# Side-chain replacements in a nanobody against a periplasmic or secreted lipoprotein

The target is a periplasmic or secreted lipoprotein: MPTLYKLVCDEISSKGFEYLKNGKGSHEKWCNKETGKMLLVPHNLKSRHTANGILKDAGIPKKF

The starting nanobody, numbered sequentially, is: QLQLVESGGGLVQPGGSLRLSCEASGFTFSDADLYWYRQAPGKQRELVAFIVDDGTTHYADSVKGRFTISRDNAKNTVYLQMNSLRPEDTAIYYCAKDVQTGYAYENYWGKGTPVTVSS

Folding the sequences together gives this model.
């Protein structure tokens, strides 16, 4: 079974987001280089609420 | 307390050069990613370039090879060197810093500095 992290990363990649760098702690920064929009994605993503929040900020309907 | 102040805009002929500056305060500059956007009349604000805290840069395709973003952490300043300017570069140029909001970022915008490229 794919992790919630992997599912979220696949979804935001479909909207043009790419991994940019590690942030502090257990987080990553992802970037849509055409728009400049940035997202903060936890490495250890376990919360459906957090996952849906990231999707919403990426312009993707709730899925979890 | 967060403040971004752009300067260096003006009127320039096609093929000319300008250097924009953005002086920042109210945050740890060396930890920040800094952005230049522009907005031409009647258009949406668009990304021009950004520079990551480690110095890594990114440019919109329309400005690659002509514009250079750089930073001076000692002066809390990010720069945009604009060479080979074209009339389509005419816009208000905005410095920006992203601010974390939950699990996303929103931009804090400077006031903007106008650039006009015209003969």
């Amino acid at each position: 079974m794919p992790t919630l992290y992997k599912l979220v990363c696949d979804e935001i990649s479909s909207k043009g987001f790419e991994y940019l760098k590690n942030g502090k702690g257990s987080h990553e920064k992802w970037c849509n280089k055409e728009t400049g929009k940035m997202l903060l994605v936890p490495h250890n993503l376990k919360s459906r609420h957090t996952a849906n929040g990231i999707l919403k900020d990426a312009g993707i309907p709730k899925k979890f | 307390q967060l403040q971004l102040v752009e300067s260096g805009g003006g009127l320039v002929q096609p093929g000319g050069s300008l250097r924009l500056s953005c002086e920042a305060s109210g945050f740890t500059f060396s930890d920040a990613d800094l952005y230049w956007y522009r907005q031409a009349p009647g258009k949406q604000r668009e990304l021009v370039a950004f520079i990551v805290d480690d110095g890594t840069t990114h440019y919109a395709d329309s400005v690659k090879g002509r514009f250079t973003i750089s930073r001076d952490n000692a002066k809390n300043t990010v720069y945009l060197q604009m060479n080979s300017l074209r009339p389509e570069d005419t816009a208000i140029y905005y410095c920006a810093k992203d601010v974390q909001t939950g699990y996303a970022y929103e931009n804090y915008w400077g006031k903007g500095t106008p650039v006009t490229v015209s003969s």

All structures and binding effects described here are computed, not measured.

1. The first mutant is p.Ala104Gly, in the binder's CDR3, where alanine rests against target Asp57. The replacement gives an improved predicted affinity, and this mutant becomes the template, the design on which further changes are made. Glycine only grazes target Leu40 and Asp57, and binder Tyr105 loses a backbone hydrogen bond to target Met38. The contacts do not explain the gain, though extra backbone freedom may help.

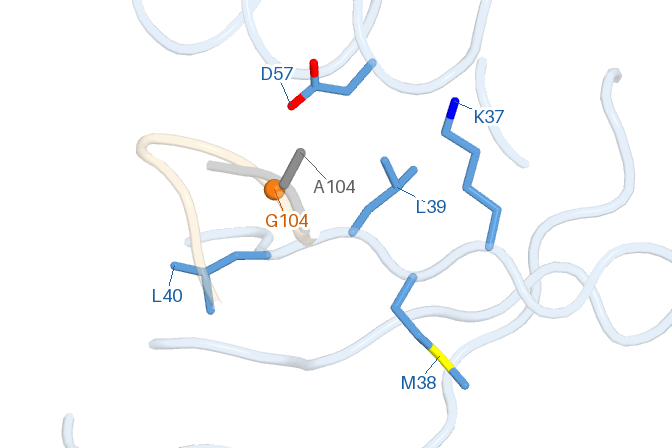
The p.Ala104Gly site, with the old side chain gray, the new residue orange and target residues, including Leu40 and Asp57, blue. Each close-up shows one of several predicted models, with close polar atoms joined by dashes; the text goes by what most predictions agree on, which may be fewer bonds.

2. Also in CDR3, p.Gly102Asp changes a residue that just brushes target Leu40. The mutant's modelled grip is tighter than before, so Asp102 joins Gly104 in the template. The aspartate makes no new contact. Its charge may suit the lysine-rich target at a distance.

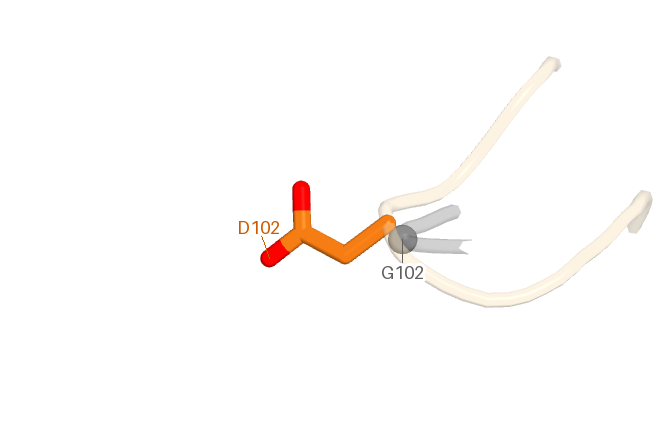
The p.Gly102Asp site, with the old binder laid onto the new pose and no target residue near enough to draw.

3. In CDR1, p.Asp33Asn neutralizes a side chain that forms salt bridges with target Lys21 and Lys29. It leaves the nanobody a weaker predicted binder and is set aside. Asparagine only skims target Lys29 and Met38. Among other rearrangements, binder Tyr35 and Gln100 lose hydrogen bonds while Tyr103 gains some, apparently too little to repay the lost charge pairing.

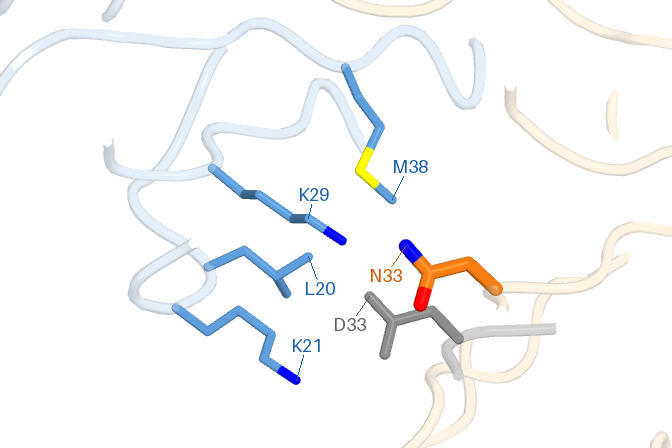
The p.Asp33Asn site with target Leu20, Lys21, Lys29 and Met38.

4. In CDR2, p.Asp53Tyr puts an aromatic ring in place of another salt-bridge partner of target Lys21. With it, the target is predicted to be engaged far worse than by the template. Tyrosine lies against Lys21, and binder Phe50 trades target Met38 for Cys31. Packing against this lysine seems a poor substitute for pairing with its charge.

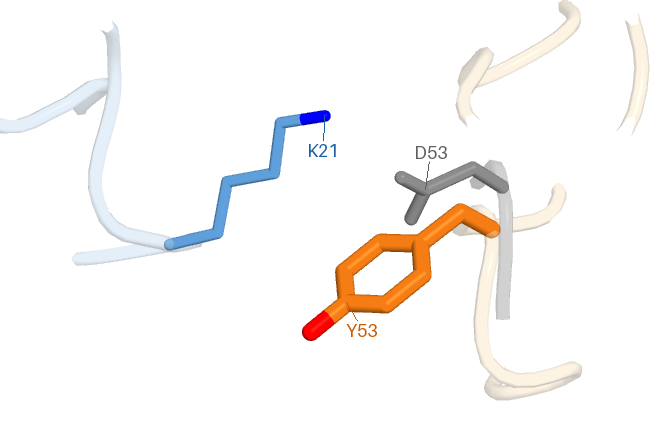
The p.Asp53Tyr site with target Lys21.

5. This mutant combines p.His58Tyr, p.Gly104Ser and p.Tyr105Phe. In the template, CDR2's His58 leans on target Lys33, Gly104 grazes target Leu40, and Tyr105 lies across target Lys29, Met38, Leu39 and Leu40. The complex is predicted to hold far less tightly than the template's. No reliable pose emerges, so the loss cannot be assigned to the missing tyrosine hydroxyl or to either other change.

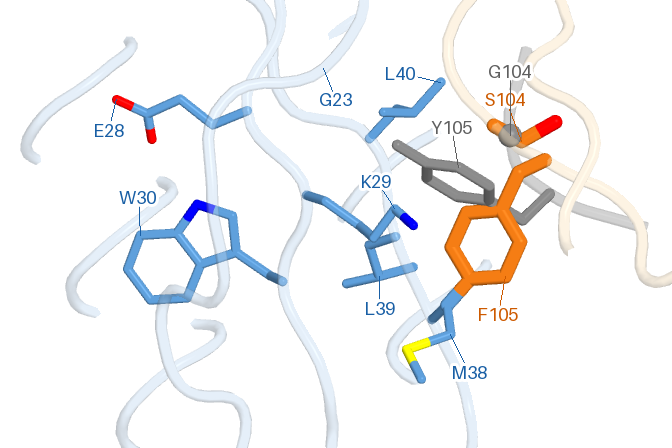
The p.Tyr105Phe and p.Gly104Ser sites, with target residues including Lys29, Met38 and Leu40.

6. The replacement p.Asp53Glu lengthens the acid that pairs with target Lys21. Given this change, the nanobody is expected to bind about as before, and the template keeps aspartate. Glutamate preserves the salt bridge and also packs against the lysine. Set beside the tyrosine result, this suggests that charge matters more here than exact length.

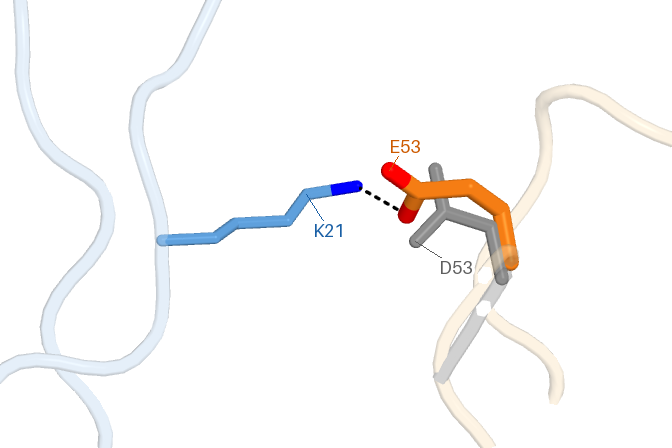
The p.Asp53Glu site with target Lys21.

7. CDR3 receives p.Gln100Asp, p.Tyr103Trp and p.Gly104Ile together. Gln100 hydrogen-bonds to the backbone of target Lys24 and contacts both it and Leu40; Tyr103 brushes target Leu40 and Asp57, and Gly104 only Leu40. The replacements give a severely compromised computed affinity, and the binder cannot be placed with confidence. Crowding of the loop is plausible, as is loss of the glutamine's contacts.

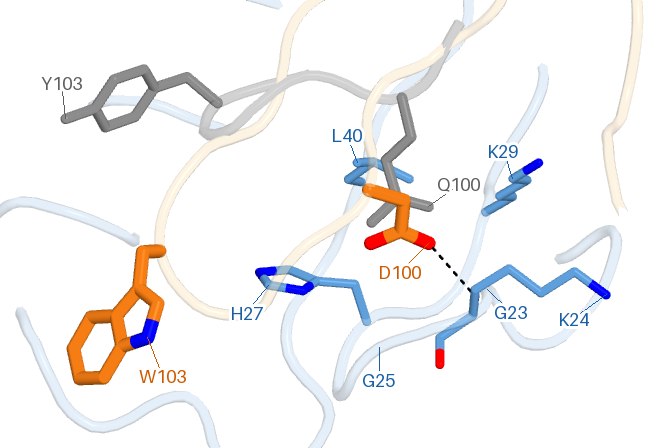
The p.Gln100Asp and p.Tyr103Trp sites, with target residues including Lys24, Lys29 and Leu40.

8. Next come p.Asp53Gly, p.Gln100Ser and p.Tyr105Asp, at positions that respectively meet target Lys21, Lys24 with Leu40, and the strand surface around Met38. The mutant's predicted grip is much looser than before, with no trustworthy pose. Removing a salt-bridging acid and an aromatic ring while shortening the glutamine probably strips away too much at once.

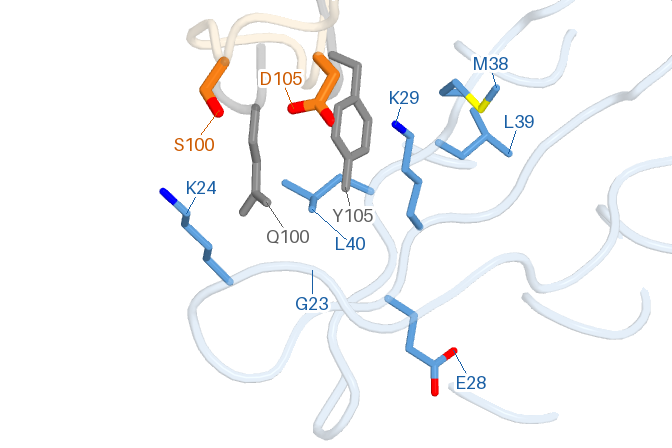
The p.Tyr105Asp and p.Gln100Ser sites laid onto the template's pose, near target Lys24, Lys29, Met38 and Leu40.

9. Here p.Val52Ser and p.His58Glu in CDR2 accompany p.Asp102Tyr. Val52 sits against target Leu20 and His58 against target Lys33, while Asp102 hardly reaches target Leu40. The set leaves the nanobody a far weaker predicted binder, without a dependable docking. Lost nonpolar contact at Leu20 could contribute, but the three effects cannot be separated.

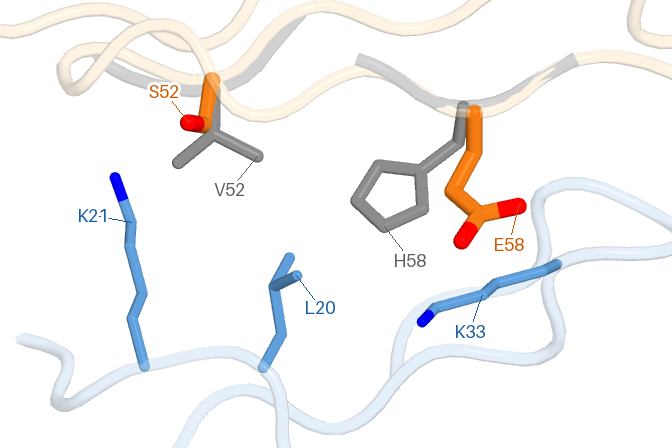
The p.His58Glu and p.Val52Ser sites laid onto the template's pose, with target Leu20, Lys21 and Lys33.

10. In CDR3, p.Asp98Gly removes an acid paired with target Lys29. In the model, the target is engaged about as well as by the template, which stays unchanged. Glycine makes no steady contact and the pose shifts. Binder Asp31 gains a salt bridge to target Lys24, while binder Asp33 loses its bridge to Lys21 and binder Tyr35 its hydrogen bond to Lys29. Gains, including some new packing, appear to offset the losses.

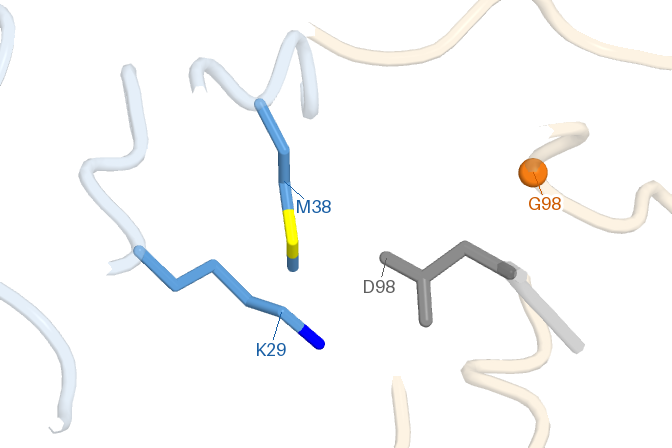
The p.Asp98Gly site with target Lys29 and Met38.

11. In CDR2, p.Phe50Pro replaces a ring that touches target Leu20, Lys33 and Met38. The complex is computed to hold about as tightly as the template's, and phenylalanine is retained. Proline contacts only Leu20, and binder His58 leaves Lys33, but framework Tyr37 gains packing on target Gly36 and framework Leu47 a backbone hydrogen bond to target Glu34. Such adjustments may compensate for a smaller, still nonpolar residue.

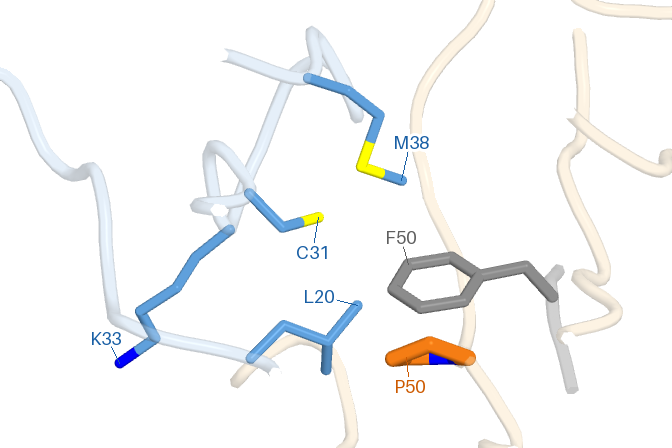
The p.Phe50Pro site with target Leu20, Cys31, Lys33 and Met38.

12. This mutant carries p.Phe50Asn, p.Val52Ile and p.Gly104Tyr, altering both residues that cover target Leu20 and the glycine beside target Leu40. Given these, the nanobody is expected to bind far worse. Its placement is uncertain; polarity at position 50 or bulk at the other two could be responsible.

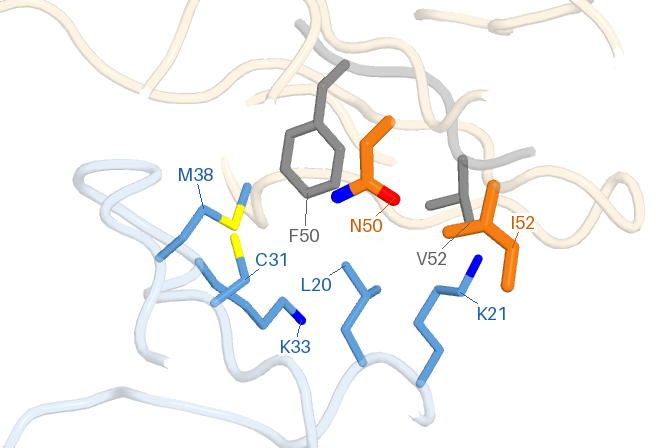
The p.Phe50Asn and p.Val52Ile sites, with target residues including Leu20, Cys31 and Met38.

13. On its own, p.Tyr105His changes the ring spanning target Lys29 and Met38 through Leu40. The replacement gives a greatly reduced predicted affinity and no convincing pose. Histidine is probably too small and polar to cover this largely nonpolar patch.

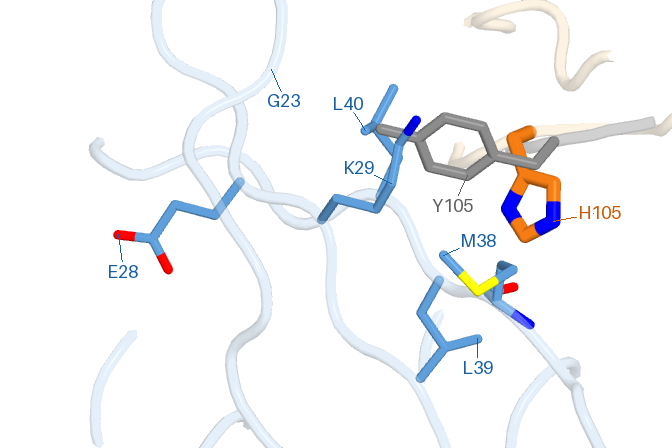
The p.Tyr105His site, with target residues including Lys29, Met38, Leu39 and Leu40.

14. With p.Phe50Asp, an acid replaces the ring lying on target Leu20, Lys33 and Met38. The mutant's modelled grip is far looser than before, and no binding mode is well defined. Since proline is tolerated, the likelier problem is a charge against leucine and methionine, rather than lost aromaticity.

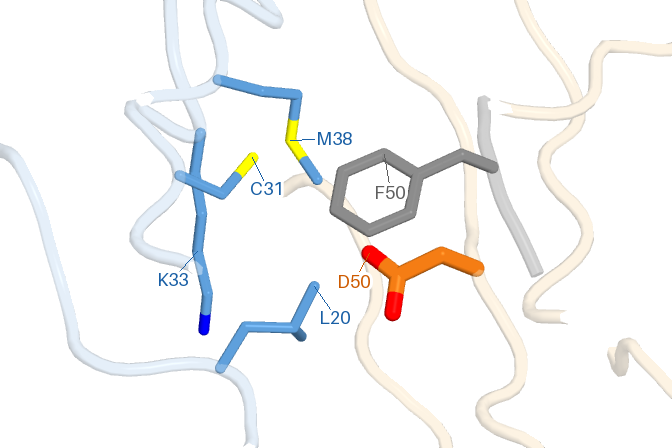
The p.Phe50Asp site with target Leu20, Cys31, Lys33 and Met38.

15. The replacement p.Tyr105Asn puts a short amide where tyrosine covers target Lys29, Met38, Leu39 and Leu40. It leaves the nanobody a much weaker predicted binder. There is no reliable structure to inspect, but the result fits the histidine mutant in suggesting a need for a broad packing surface.

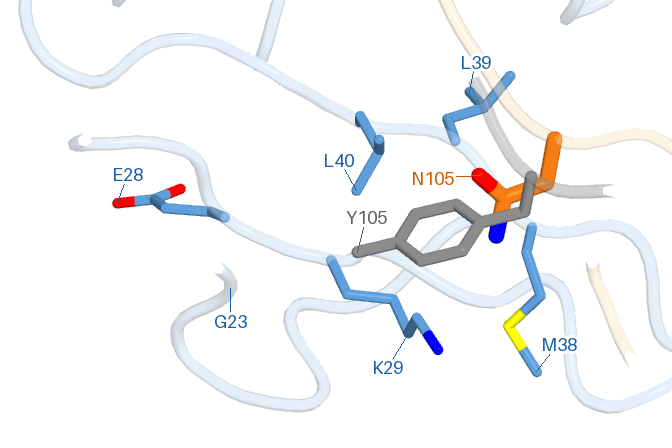
The p.Tyr105Asn site, with target residues including Lys29, Met38, Leu39 and Leu40.

16. In CDR2, p.Val52Tyr enlarges the side chain resting on target Leu20. With tyrosine in place, the target is predicted to be engaged far worse than by the template. The pose is unresolved, though a large ring may simply not fit where valine does.

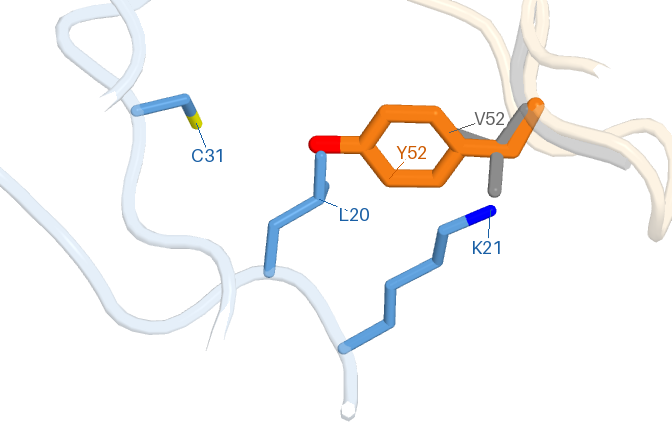
The p.Val52Tyr site laid onto the template's pose, with target Leu20, Lys21 and Cys31.

17. Now p.Asp33Asn, p.Asp53Glu and p.Asp98Gly come together. In the template, Asp33 pairs with target Lys21 and Lys29, Asp53 with Lys21, and Asp98 with Lys29. The complex is predicted to hold more tightly than the template's, and all three replacements are carried forward. In a shifted pose, Glu53 bridges both lysines, Asn33 hydrogen-bonds to Lys29 and lies against target Met38, and Gly98 has no stable contact. Binder Asp31 pairs with target Lys24, and binder Tyr35 moves its hydrogen bond from Lys29 to the backbone of target Gly36, although Gln100 and Tyr105 in CDR3 each give up a contact. Singly, these replacements are unfavorable or neutral, so the gain depends on combining them. Perhaps the longer glutamate takes over at Lys29 once the other acids are gone.

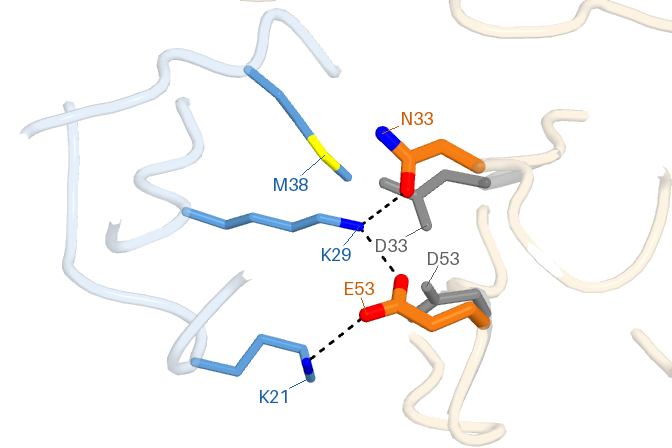
The p.Asp33Asn and p.Asp53Glu sites, with the old binder laid onto the new pose, beside target Lys21, Lys29 and Met38.

18. The new template receives p.Phe50Arg, p.Gln100Tyr and p.Tyr103Trp. Phe50 now touches target Leu20, Cys31 and Met38, and Gln100 touches target Leu40. Tyr103 hydrogen-bonds to target His49, pairs backbones with Leu40, and lies along the target helix at Thr50, Gly53, Ile54 and Asp57. Given these changes, the nanobody is expected to bind far worse, and no credible pose results. Charge on the nonpolar patch or a disturbed fit to the helix could each contribute.

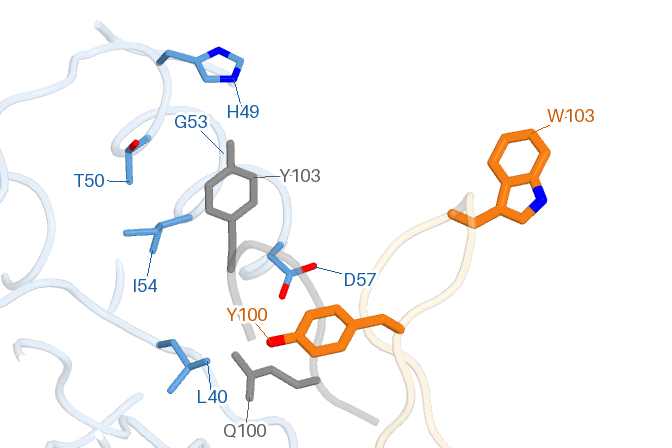
The p.Tyr103Trp and p.Gln100Tyr sites laid onto the template's pose, with target residues including Leu40, His49 and Ile54.

19. In this background, p.Tyr105Asn replaces a tyrosine that covers target Lys29, Met38 and Leu40 and makes backbone hydrogen bonds to target Lys37 and Met38. It gives a sharply lower predicted affinity and is not kept. Asparagine retains only the bond to Lys37, and binder Asn33 and Val52 also lose contact with Met38. The ring thus seems to support its neighbors' packing as well as its own.

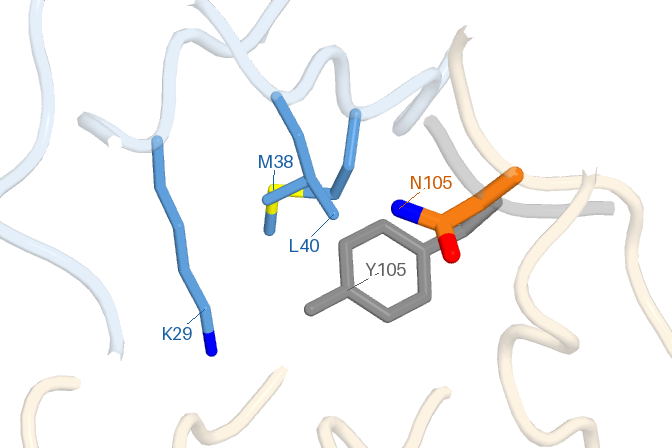
The p.Tyr105Asn site with target Lys29, Met38 and Leu40.

The best design is mutant 17, carrying p.Asp33Asn, p.Asp53Glu, p.Asp98Gly, p.Gly102Asp and p.Ala104Gly. It is predicted to bind far better than the starting nanobody, with moderate confidence in the modelled interface. Its sequence is: QLQLVESGGGLVQPGGSLRLSCEASGFTFSDANLYWYRQAPGKQRELVAFIVEDGTTHYADSVKGRFTISRDNAKNTVYLQMNSLRPEDTAIYYCAKGVQTDYGYENYWGKGTPVTVSS

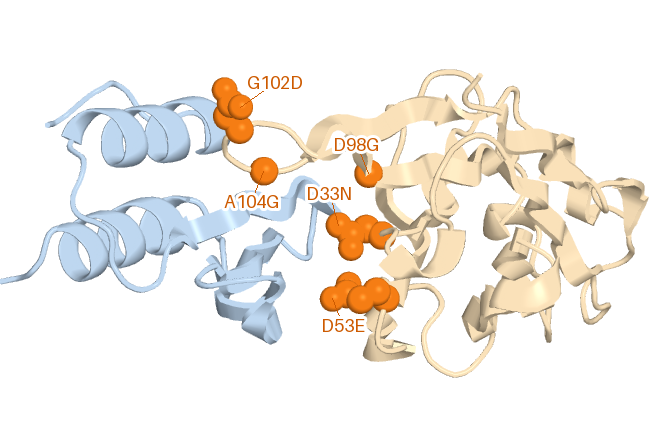
The final complex, with the target pale blue, the binder pale orange and side chains that differ from the start as orange spheres.

The predictions favor a binder that covers the target's nonpolar strand surface at Leu20, Met38 and Leu40. On the binder, that means tyrosine at 105, a nonpolar residue at 50 and a compact one, such as valine, at 52. Binder Tyr103 covers the adjoining helix, Gln100 and His58 add packing, and Tyr35 and Tyr37 hydrogen-bond to target backbone, though none of these is tested alone.

Around this patch, target Lys21, Lys24 and Lys29 favor well-placed acids over sheer numbers of them. Binder Glu53, combined with Asn33 and Gly98, is the preferred arrangement, with Asp31 and Asp54 supplying further salt bridges. Asp102 and Gly104 in CDR3 are also favored, for reasons the contacts do not reveal. The changes to avoid are smaller polar residues at 105, aspartate at 50, tyrosine at 52 or 53, and neutralizing binder Asp33 on its own.